The target is a fungal yippee-like protein. Its binding site is made mostly of loops: an exposed valine and histidine form the centre, with an acidic loop and a few strand residues nearby.

Target sequence: MGFTYRAYLDEEAKRCKIYACSKCNSHLSTFDYLISKDFHGVHGKAYLFENVVNIVVSHESEVREMTTGKHLIRYISCSGCDEELGWKYIKAYERDQKYKEGKFILEKCGLEQIVSVARDRILK

The starting design is a helical minibinder of 79 residues: QHYLNKFKLYKKMFNKMMKNFQKFEKKAKKDKPKLYRQLMKNAKIMKKLLAKPKAKTLGKAFRTYKRILRLMRKLGPFD

The predicted pose of the binder on its target:
Amino acid sequence: MGFTYRAYLDEEAKRCKIYACSKCNSHLSTFDYLISKDFHGVHGKAYLFENVVNIVVSHESEVREMTTGKHLIRYISCSGCDEELGWKYIKAYERDQKYKEGKFILEKCGLEQIVSVARDRILK
Amino acid sequence: QHYLNKFKLYKKMFNKMMKNFQKFEKKAKKDKPKLYRQLMKNAKIMKKLLAKPKAKTLGKAFRTYKRILRLMRKLGPFD
């Protein structure tokens, strides 16, 4: 899934806050998809997102005992530069953790914030 | 100089992993001593590679970094 761009009608009006790969600047997600900053990965702080783009999801699933219980996950990497980014939650075995299923963790250290000005027409 | 930028990135990312590992190192050493020893062995190798960055060792630095990443994934619960 990619980002939607507006037509030039609103060329000056809207800035999109984007999370990009810190290594290759591929766009990964937006602030609108950010759910929580209260996560942690291998390099430290991590962010939970509803949706991400321009990634490769590992075809191997792994069961991990995490701080909030057992989860089935798949590791994810940047499609542009192969940088390891975080993981996708496939299944949460604890009932109160089911909200994570289908959602993505991106580690903060692999992200850069950028502002993009909408320039292109939104096509539907 | 392209390889020097990559060594700089690996150094930054490795240092972040090692700083984060300090938070659970005692538990990891107690609960998973074989993985802990493997992590520490590879961390020593990585430190040597980062101290003498060369174009011909960039591949080994990448592979050592990835090995450390996989060991960290096994050692600590994250979430």

Helices 1 and 3 of the binder meet target Val42 and His43, and helix 3 also reaches target Glu84. The binder's C-terminal loop, or tail, lies against target His40, Met66 and Thr68. All structures and outcomes here are computed predictions, not laboratory measurements. Each variant is built on and compared with the reference, meaning the best design so far, initially the starting one.

We begin in helix 1 with Asn20Tyr. The asparagine hydrogen bonds to the backbone of target Gly41 and Val42 and rests against His43. The edit is predicted to weaken binding greatly, and the binder can no longer be placed reliably on the target. A small amide suits close pairing with a peptide backbone, which a bulky ring probably cannot reproduce.

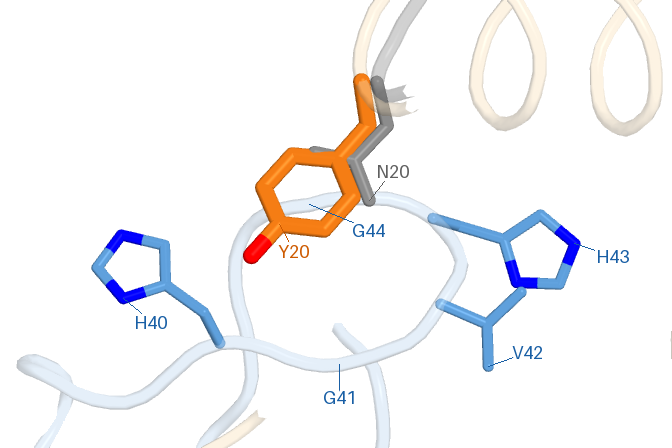
Asn20Tyr, with the old side chain in gray, the new one in orange and target residues His40 to Gly44 in blue. In every panel, a dashed line is a polar contact in that particular model; the text follows the consensus of the predictions, so the two can differ.

Asp79Ala trims the end of the tail. The aspartate pairs backbone to backbone with target His40, touches Met66, hydrogen bonds to Thr68 and Tyr89, and forms a salt bridge with Lys100. This variant ranks lower. Its bound arrangement is uncertain, but alanine's inability to make side-chain hydrogen bonds is a plausible cause.

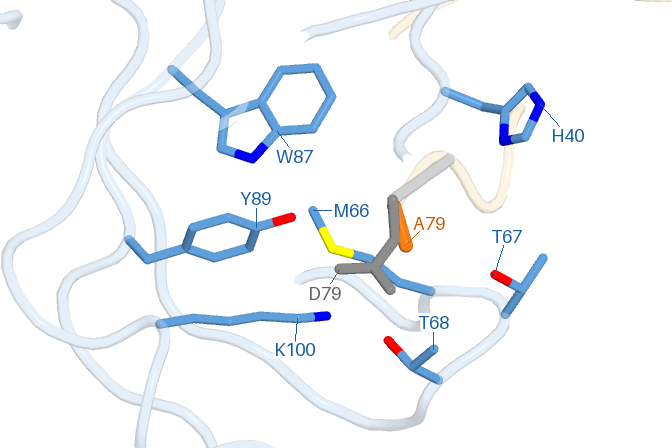
Asp79Ala near target His40, Met66, Thr68, Tyr89 and Lys100.

Leu9Tyr replaces a helix 1 leucine that leans on target Lys23. The edit is expected to enhance affinity, and it enters the reference. Tyr9 lies against target Glu83 and hydrogen bonds to it. Tyrosine likely suits this charged patch because it offers both a packing surface and a hydroxyl that can donate to a carboxylate.

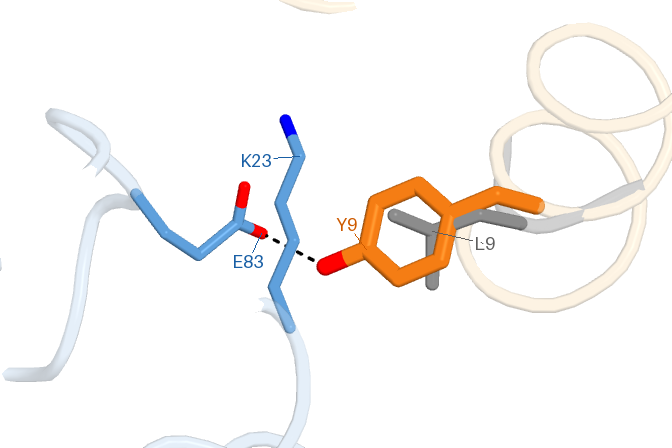
Leu9Tyr with target Lys23 and Glu83.

Lys66Gly and Arg73His come together in helix 3. Both original residues form salt bridges with target Glu84, and the arginine also touches Tyr75. The pair ranks far lower. Gly66 has no lasting contact, while His73 settles among target Val42, Arg64, Tyr75 and Trp87, and the tail loses contacts with Met66 and His40. Lost charge pairing and glycine's poor helix propensity could both contribute.

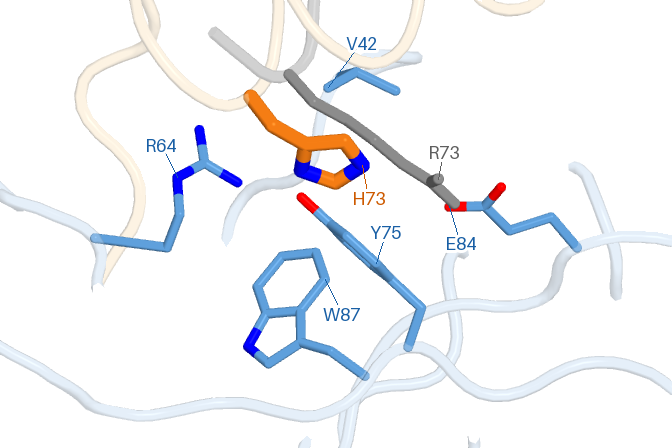
Arg73His among target Val42, Arg64, Tyr75, Glu84 and Trp87.

In the tail, Phe78Arg replaces a ring that covers target His40, Gly41 and Val42. Binding is predicted to weaken sharply. Arg78 instead makes backbone hydrogen bonds with target Thr67, and the neighbouring tail residues lose their packing against Met66. The new bonds apparently cannot make up for the nonpolar cover given up.

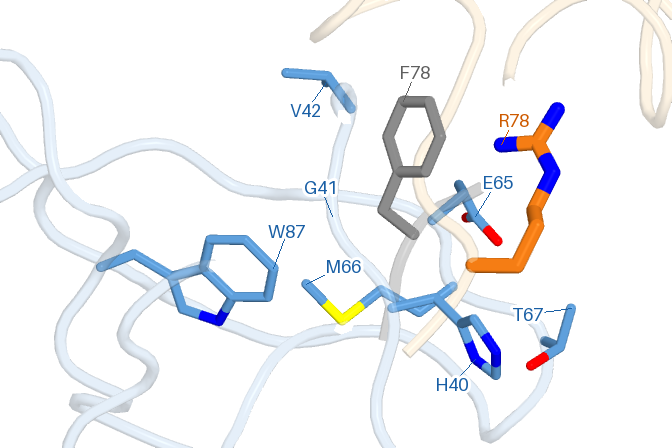
Phe78Arg with target His40, Gly41, Val42, Met66 and Thr67.

Met72Val shortens a helix 3 side chain that touches target Val42. Predicted affinity is essentially unchanged, so the reference keeps methionine. Valine reaches the same target residue, suggesting that this contact does not need a long side chain.

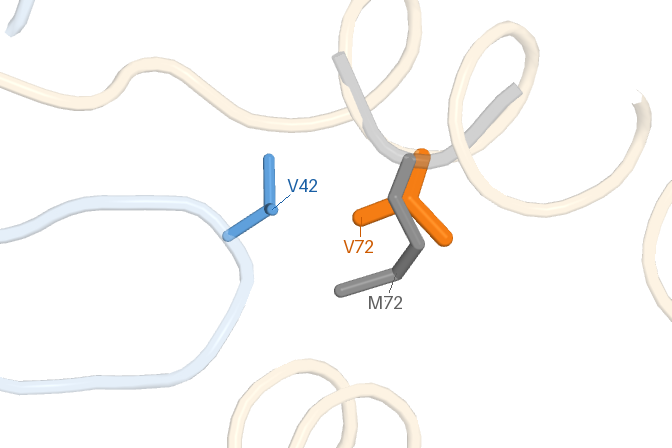
Met72Val beside target Val42.

Met17Arg alters helix 1 where methionine sits against target Val42 and His43. A large reduction in affinity is expected, and no dependable model of the complex emerges. The likely difficulty is burying a charged group, which needs water or a close acidic partner, against a nonpolar valine.

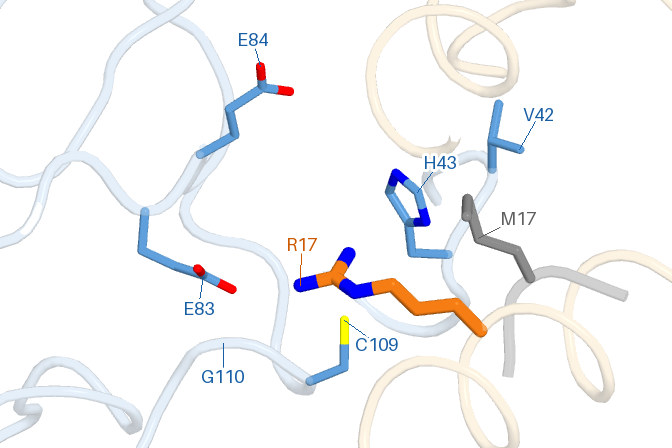
Met17Arg with target Val42, His43, Glu83, Glu84 and Cys109.

One position earlier, Lys16Ala removes a long side chain that contacts target His43 and Cys109. This variant ranks higher and becomes the reference. Ala16 still touches His43. Elsewhere, binder Tyr10 gains a hydrogen bond to target Lys23, binder Lys12 bonds to the backbone of target Cys109, and binder Asn20 meets target Gly44. A small, helix-favouring residue may let the whole helix seat more closely.

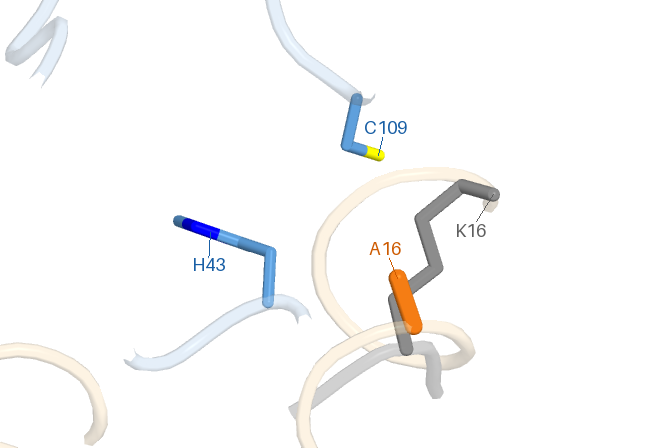
Lys16Ala next to target His43 and Cys109.

Lys66His exchanges the helix 3 lysine that forms a salt bridge with target Glu84. The ranking barely moves, and the edit is not carried forward. His66 hydrogen bonds to target Glu83 instead, so one polar contact with the acidic loop seems able to stand in for another.

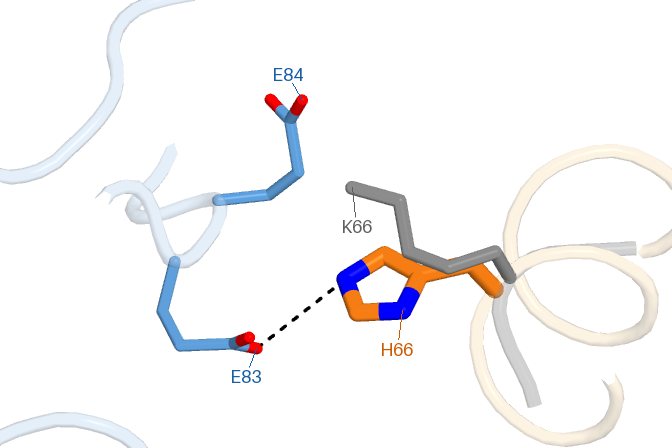
Lys66His with target Glu83 and Glu84.

Ala16Ser adds a hydroxyl to the helix 1 residue resting on target His43. It is predicted to weaken binding. Serine touches both His43 and Cys109 of the target, so the contacts do not explain the drop. Its lower helix propensity, or the cost of burying an unpaired hydroxyl, may be responsible.

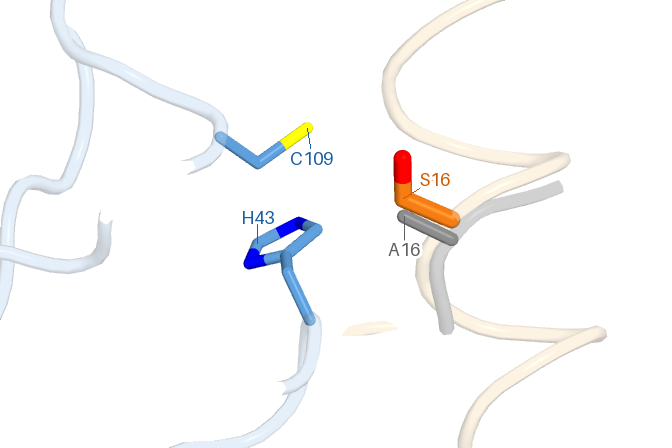
Ala16Ser beside target His43 and Cys109.

Asn20Phe returns to the helix 1 amide that bonds to the backbone of target Gly41 and Val42 and touches His43 and Gly44. The variant ranks lower. The ring lies against target His40, Val42, His43 and Gly44 without those hydrogen bonds, and binder Leu69 leaves Val42. Together with the tyrosine result, this suggests that aromatic surface is a poor substitute for pairing with the target backbone.

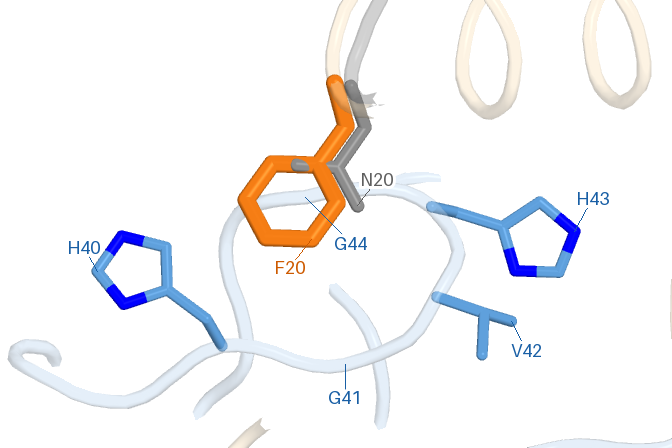
Asn20Phe against the target loop from His40 to Gly44.

Met72Gln places an amide where the helix 3 methionine meets target Val42. This is expected to reduce affinity. Glutamine keeps the contact and is similar in size, so polarity is the likelier problem: the target's valine side chain offers no hydrogen-bonding partner. That reading also fits the neutral result for Met72Val.

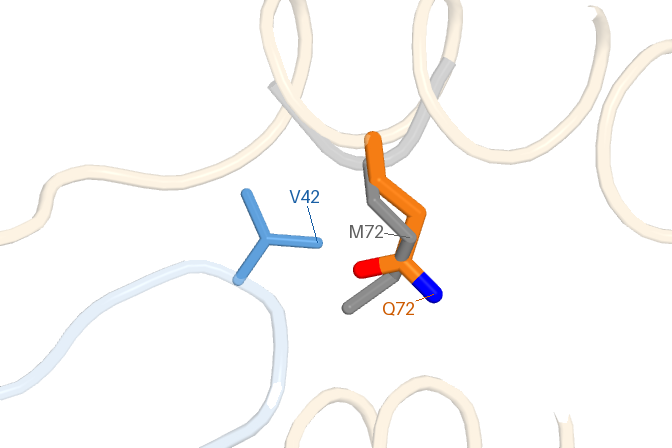
Met72Gln with target Val42.

Lys6Ser in helix 1 and Phe62Arg in helix 3 change residues with no persistent target contact. Together they are predicted to strengthen binding, and both join the reference. Ser6 only grazes target Lys23, whereas Arg62 forms a salt bridge with target Glu83, though it also approaches the positive Lys23. Binder Tyr10 takes over from Tyr9 in hydrogen bonding to Glu83, and binder Lys12 bonds to target Ser22. The salt bridge is an appealing explanation, but neither edit is tested alone.

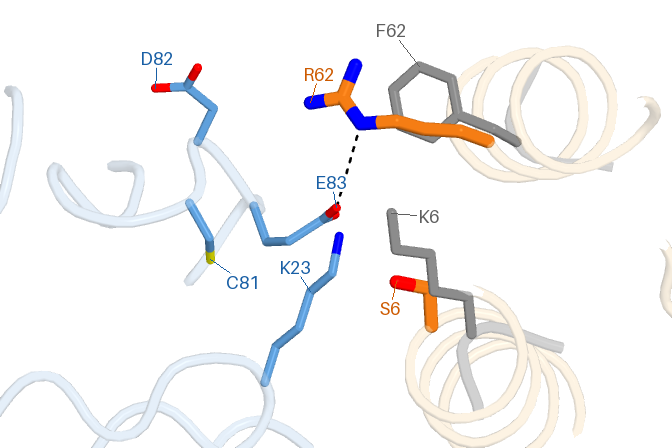
Phe62Arg and Lys6Ser with target Lys23, Cys81, Asp82 and Glu83.

Tyr10Met and Lys12Tyr both lie in helix 1. Tyr10 hydrogen bonds to target Lys23 and Glu83, and Lys12 to target Ser22 and the backbone of Cys109. The combination ranks much lower. Tyr12 preserves the Cys109 contacts, but Met10 has no stable partner, and binder Arg62 loses its salt bridge. Disruption of the polar network around target Glu83 is a likely cause, although the effects of the two edits cannot be separated.

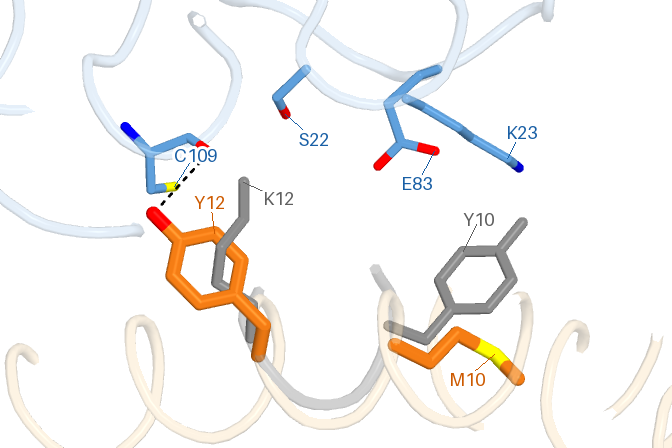
Lys12Tyr and Tyr10Met near target Ser22, Lys23, Glu83 and Cys109.

Asp79Asn neutralizes the tail side chain that bonds to target Thr68, Tyr89 and Lys100 and touches Phe39 and Met66. Predicted binding stays about level, and the reference retains aspartate. Asn79 hydrogen bonds only to the backbone of target His40. The salt bridge therefore appears dispensable, while the earlier alanine result suggests that a polar side chain still helps.

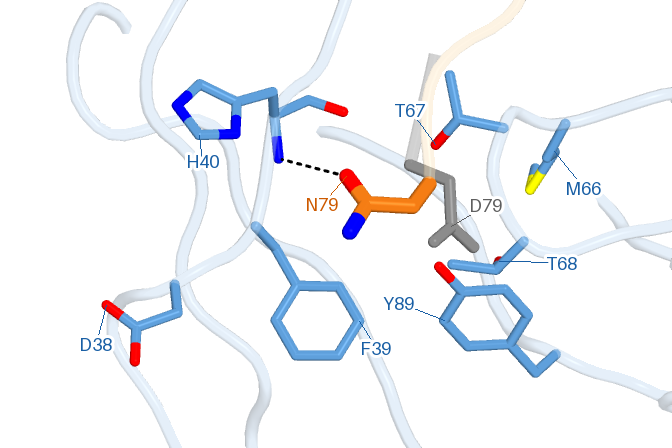
Asp79Asn with target Phe39, His40, Met66, Thr68 and Tyr89.

Lys66Tyr and Met72Leu alter the helix 3 residues that pair with target Glu84 and touch target Val42, respectively. The variant ranks alongside the reference and does not replace it. Tyr66 hydrogen bonds to target Glu83 and the backbone of Glu84, while Leu72 maintains the Val42 contact. Each new residue plausibly does a similar job to the old one.

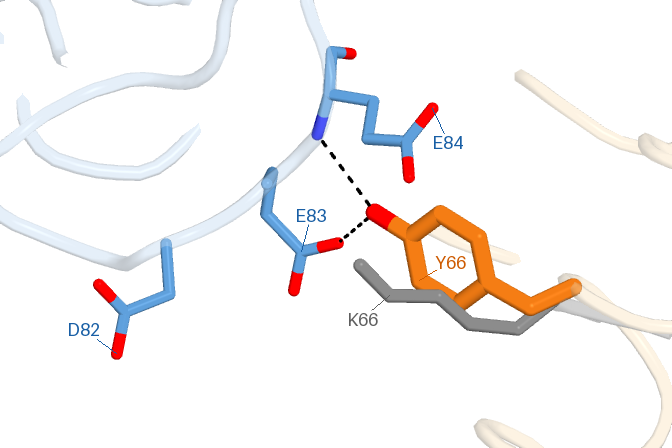
Lys66Tyr, from the paired edits, with target Asp82, Glu83 and Glu84.

Lys66Tyr alone again replaces the lysine paired with target Glu84, this time keeping Met72. Affinity is expected to remain about the same, so the lysine stays. Tyr66 repeats its hydrogen bonds to the acidic loop, which seem to compensate for the salt bridge. Comparing the two variants implies that Met72Leu is also roughly neutral.

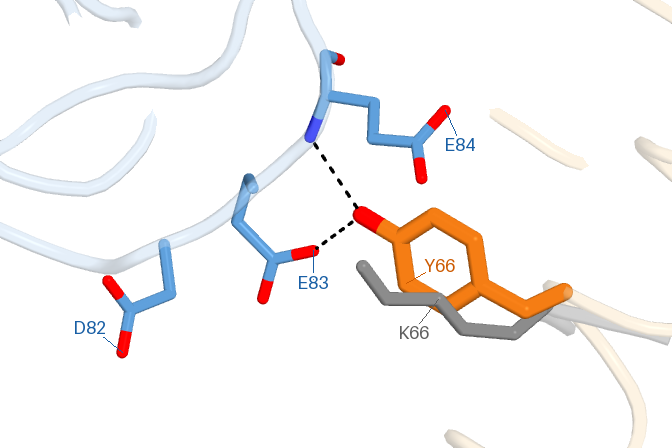
Lys66Tyr as a single edit, beside target Asp82, Glu83 and Glu84.

Phe78Met and Asp79Gln change the tail, where the ring covers target Gly41 and Val42 and the aspartate bonds to target His40, Thr68, Tyr89 and Lys100. Little change in binding is predicted, and neither edit is kept. Met78 nestles against target Val42, Met66 and Trp87 and pairs with the backbone of Thr67. Gln79 retains the backbone pairing with target His40 but has no salt bridge. The tail seems to accept another combination of a nonpolar residue followed by a polar one.

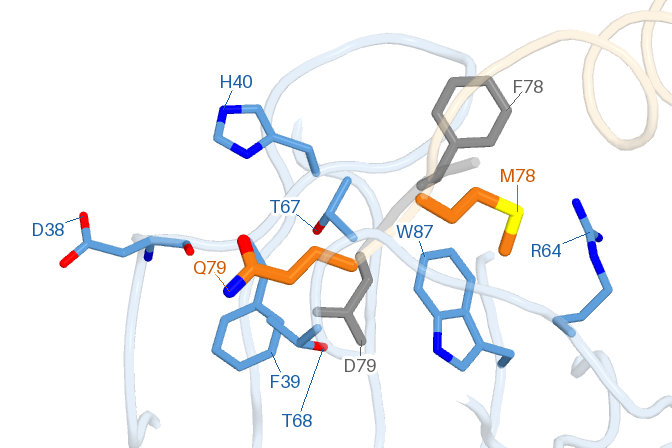
Asp79Gln and Phe78Met among target Phe39, His40, Thr67, Thr68 and Trp87.

Arg62Phe restores the original ring in helix 3 and is combined with Leu69Lys. The arginine forms a salt bridge with target Glu83, and the leucine lies against target Val42 and Glu84. The pair is expected to reduce affinity substantially. Phe62 scarcely reaches Glu83, while Lys69 stays on Val42 and gains a salt bridge with Glu84. Losing the arginine's pairing, placing a charge against valine, or both could account for the result.

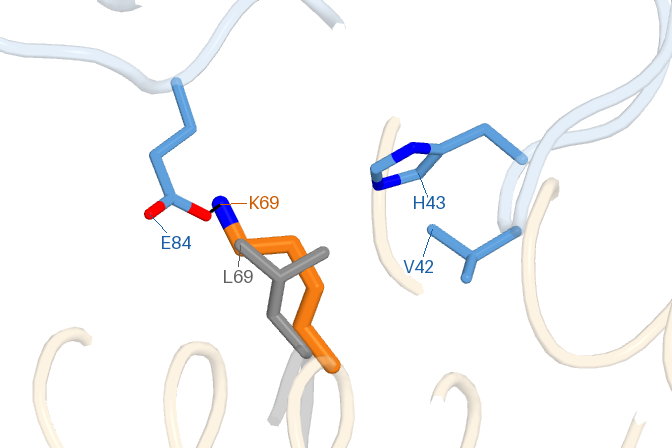
Leu69Lys with target Val42, His43 and Glu84.

The best design overall carries Lys6Ser, Leu9Tyr, Lys16Ala and Phe62Arg. It ranks far higher than the start, and its interface is predicted with confidence.

Its sequence: QHYLNSFKYYKKMFNAMMKNFQKFEKKAKKDKPKLYRQLMKNAKIMKKLLAKPKAKTLGKARRTYKRILRLMRKLGPFD

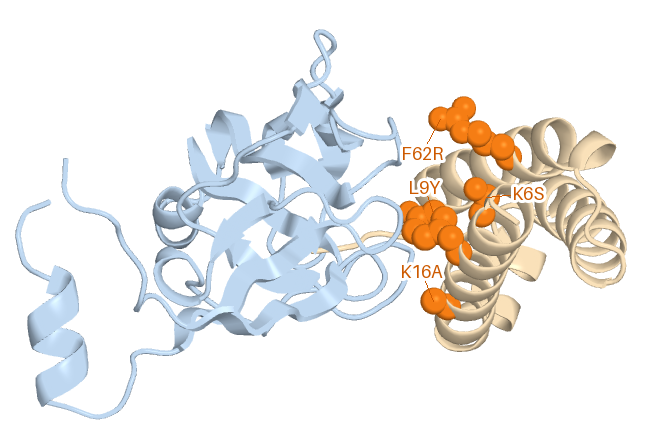
The final complex, with the target in pale blue, the binder in pale orange and side chains that differ from the start as orange spheres.

For this target, the predictions favor nonpolar cover around Val42 and His43, supplied by binder Met13, Met17, Leu69, Met72 and Phe78. Binder position 72 accepts valine or leucine but fares worse with glutamine. Positive charge is best avoided at 17 and 78, and possibly at 69, which changes only alongside another edit. At the same target loop, the predictions prefer asparagine to an aromatic ring at binder position 20, where it bonds to the target backbone, and alanine to lysine or serine at 16.

Around this centre, they favor polar partners for target Lys23, Glu83 and Glu84. Tyrosine at binder position 9 is supported directly, while the case for binder Tyr10, Lys12, Arg62 and Arg73 rests on paired edits. Binder position 66 does about equally well with lysine, histidine or tyrosine, all of which reach the acidic loop. In the tail, the predictions favor a sizeable nonpolar residue at 78, followed at 79 by a side chain that can hydrogen bond, whether charged or not.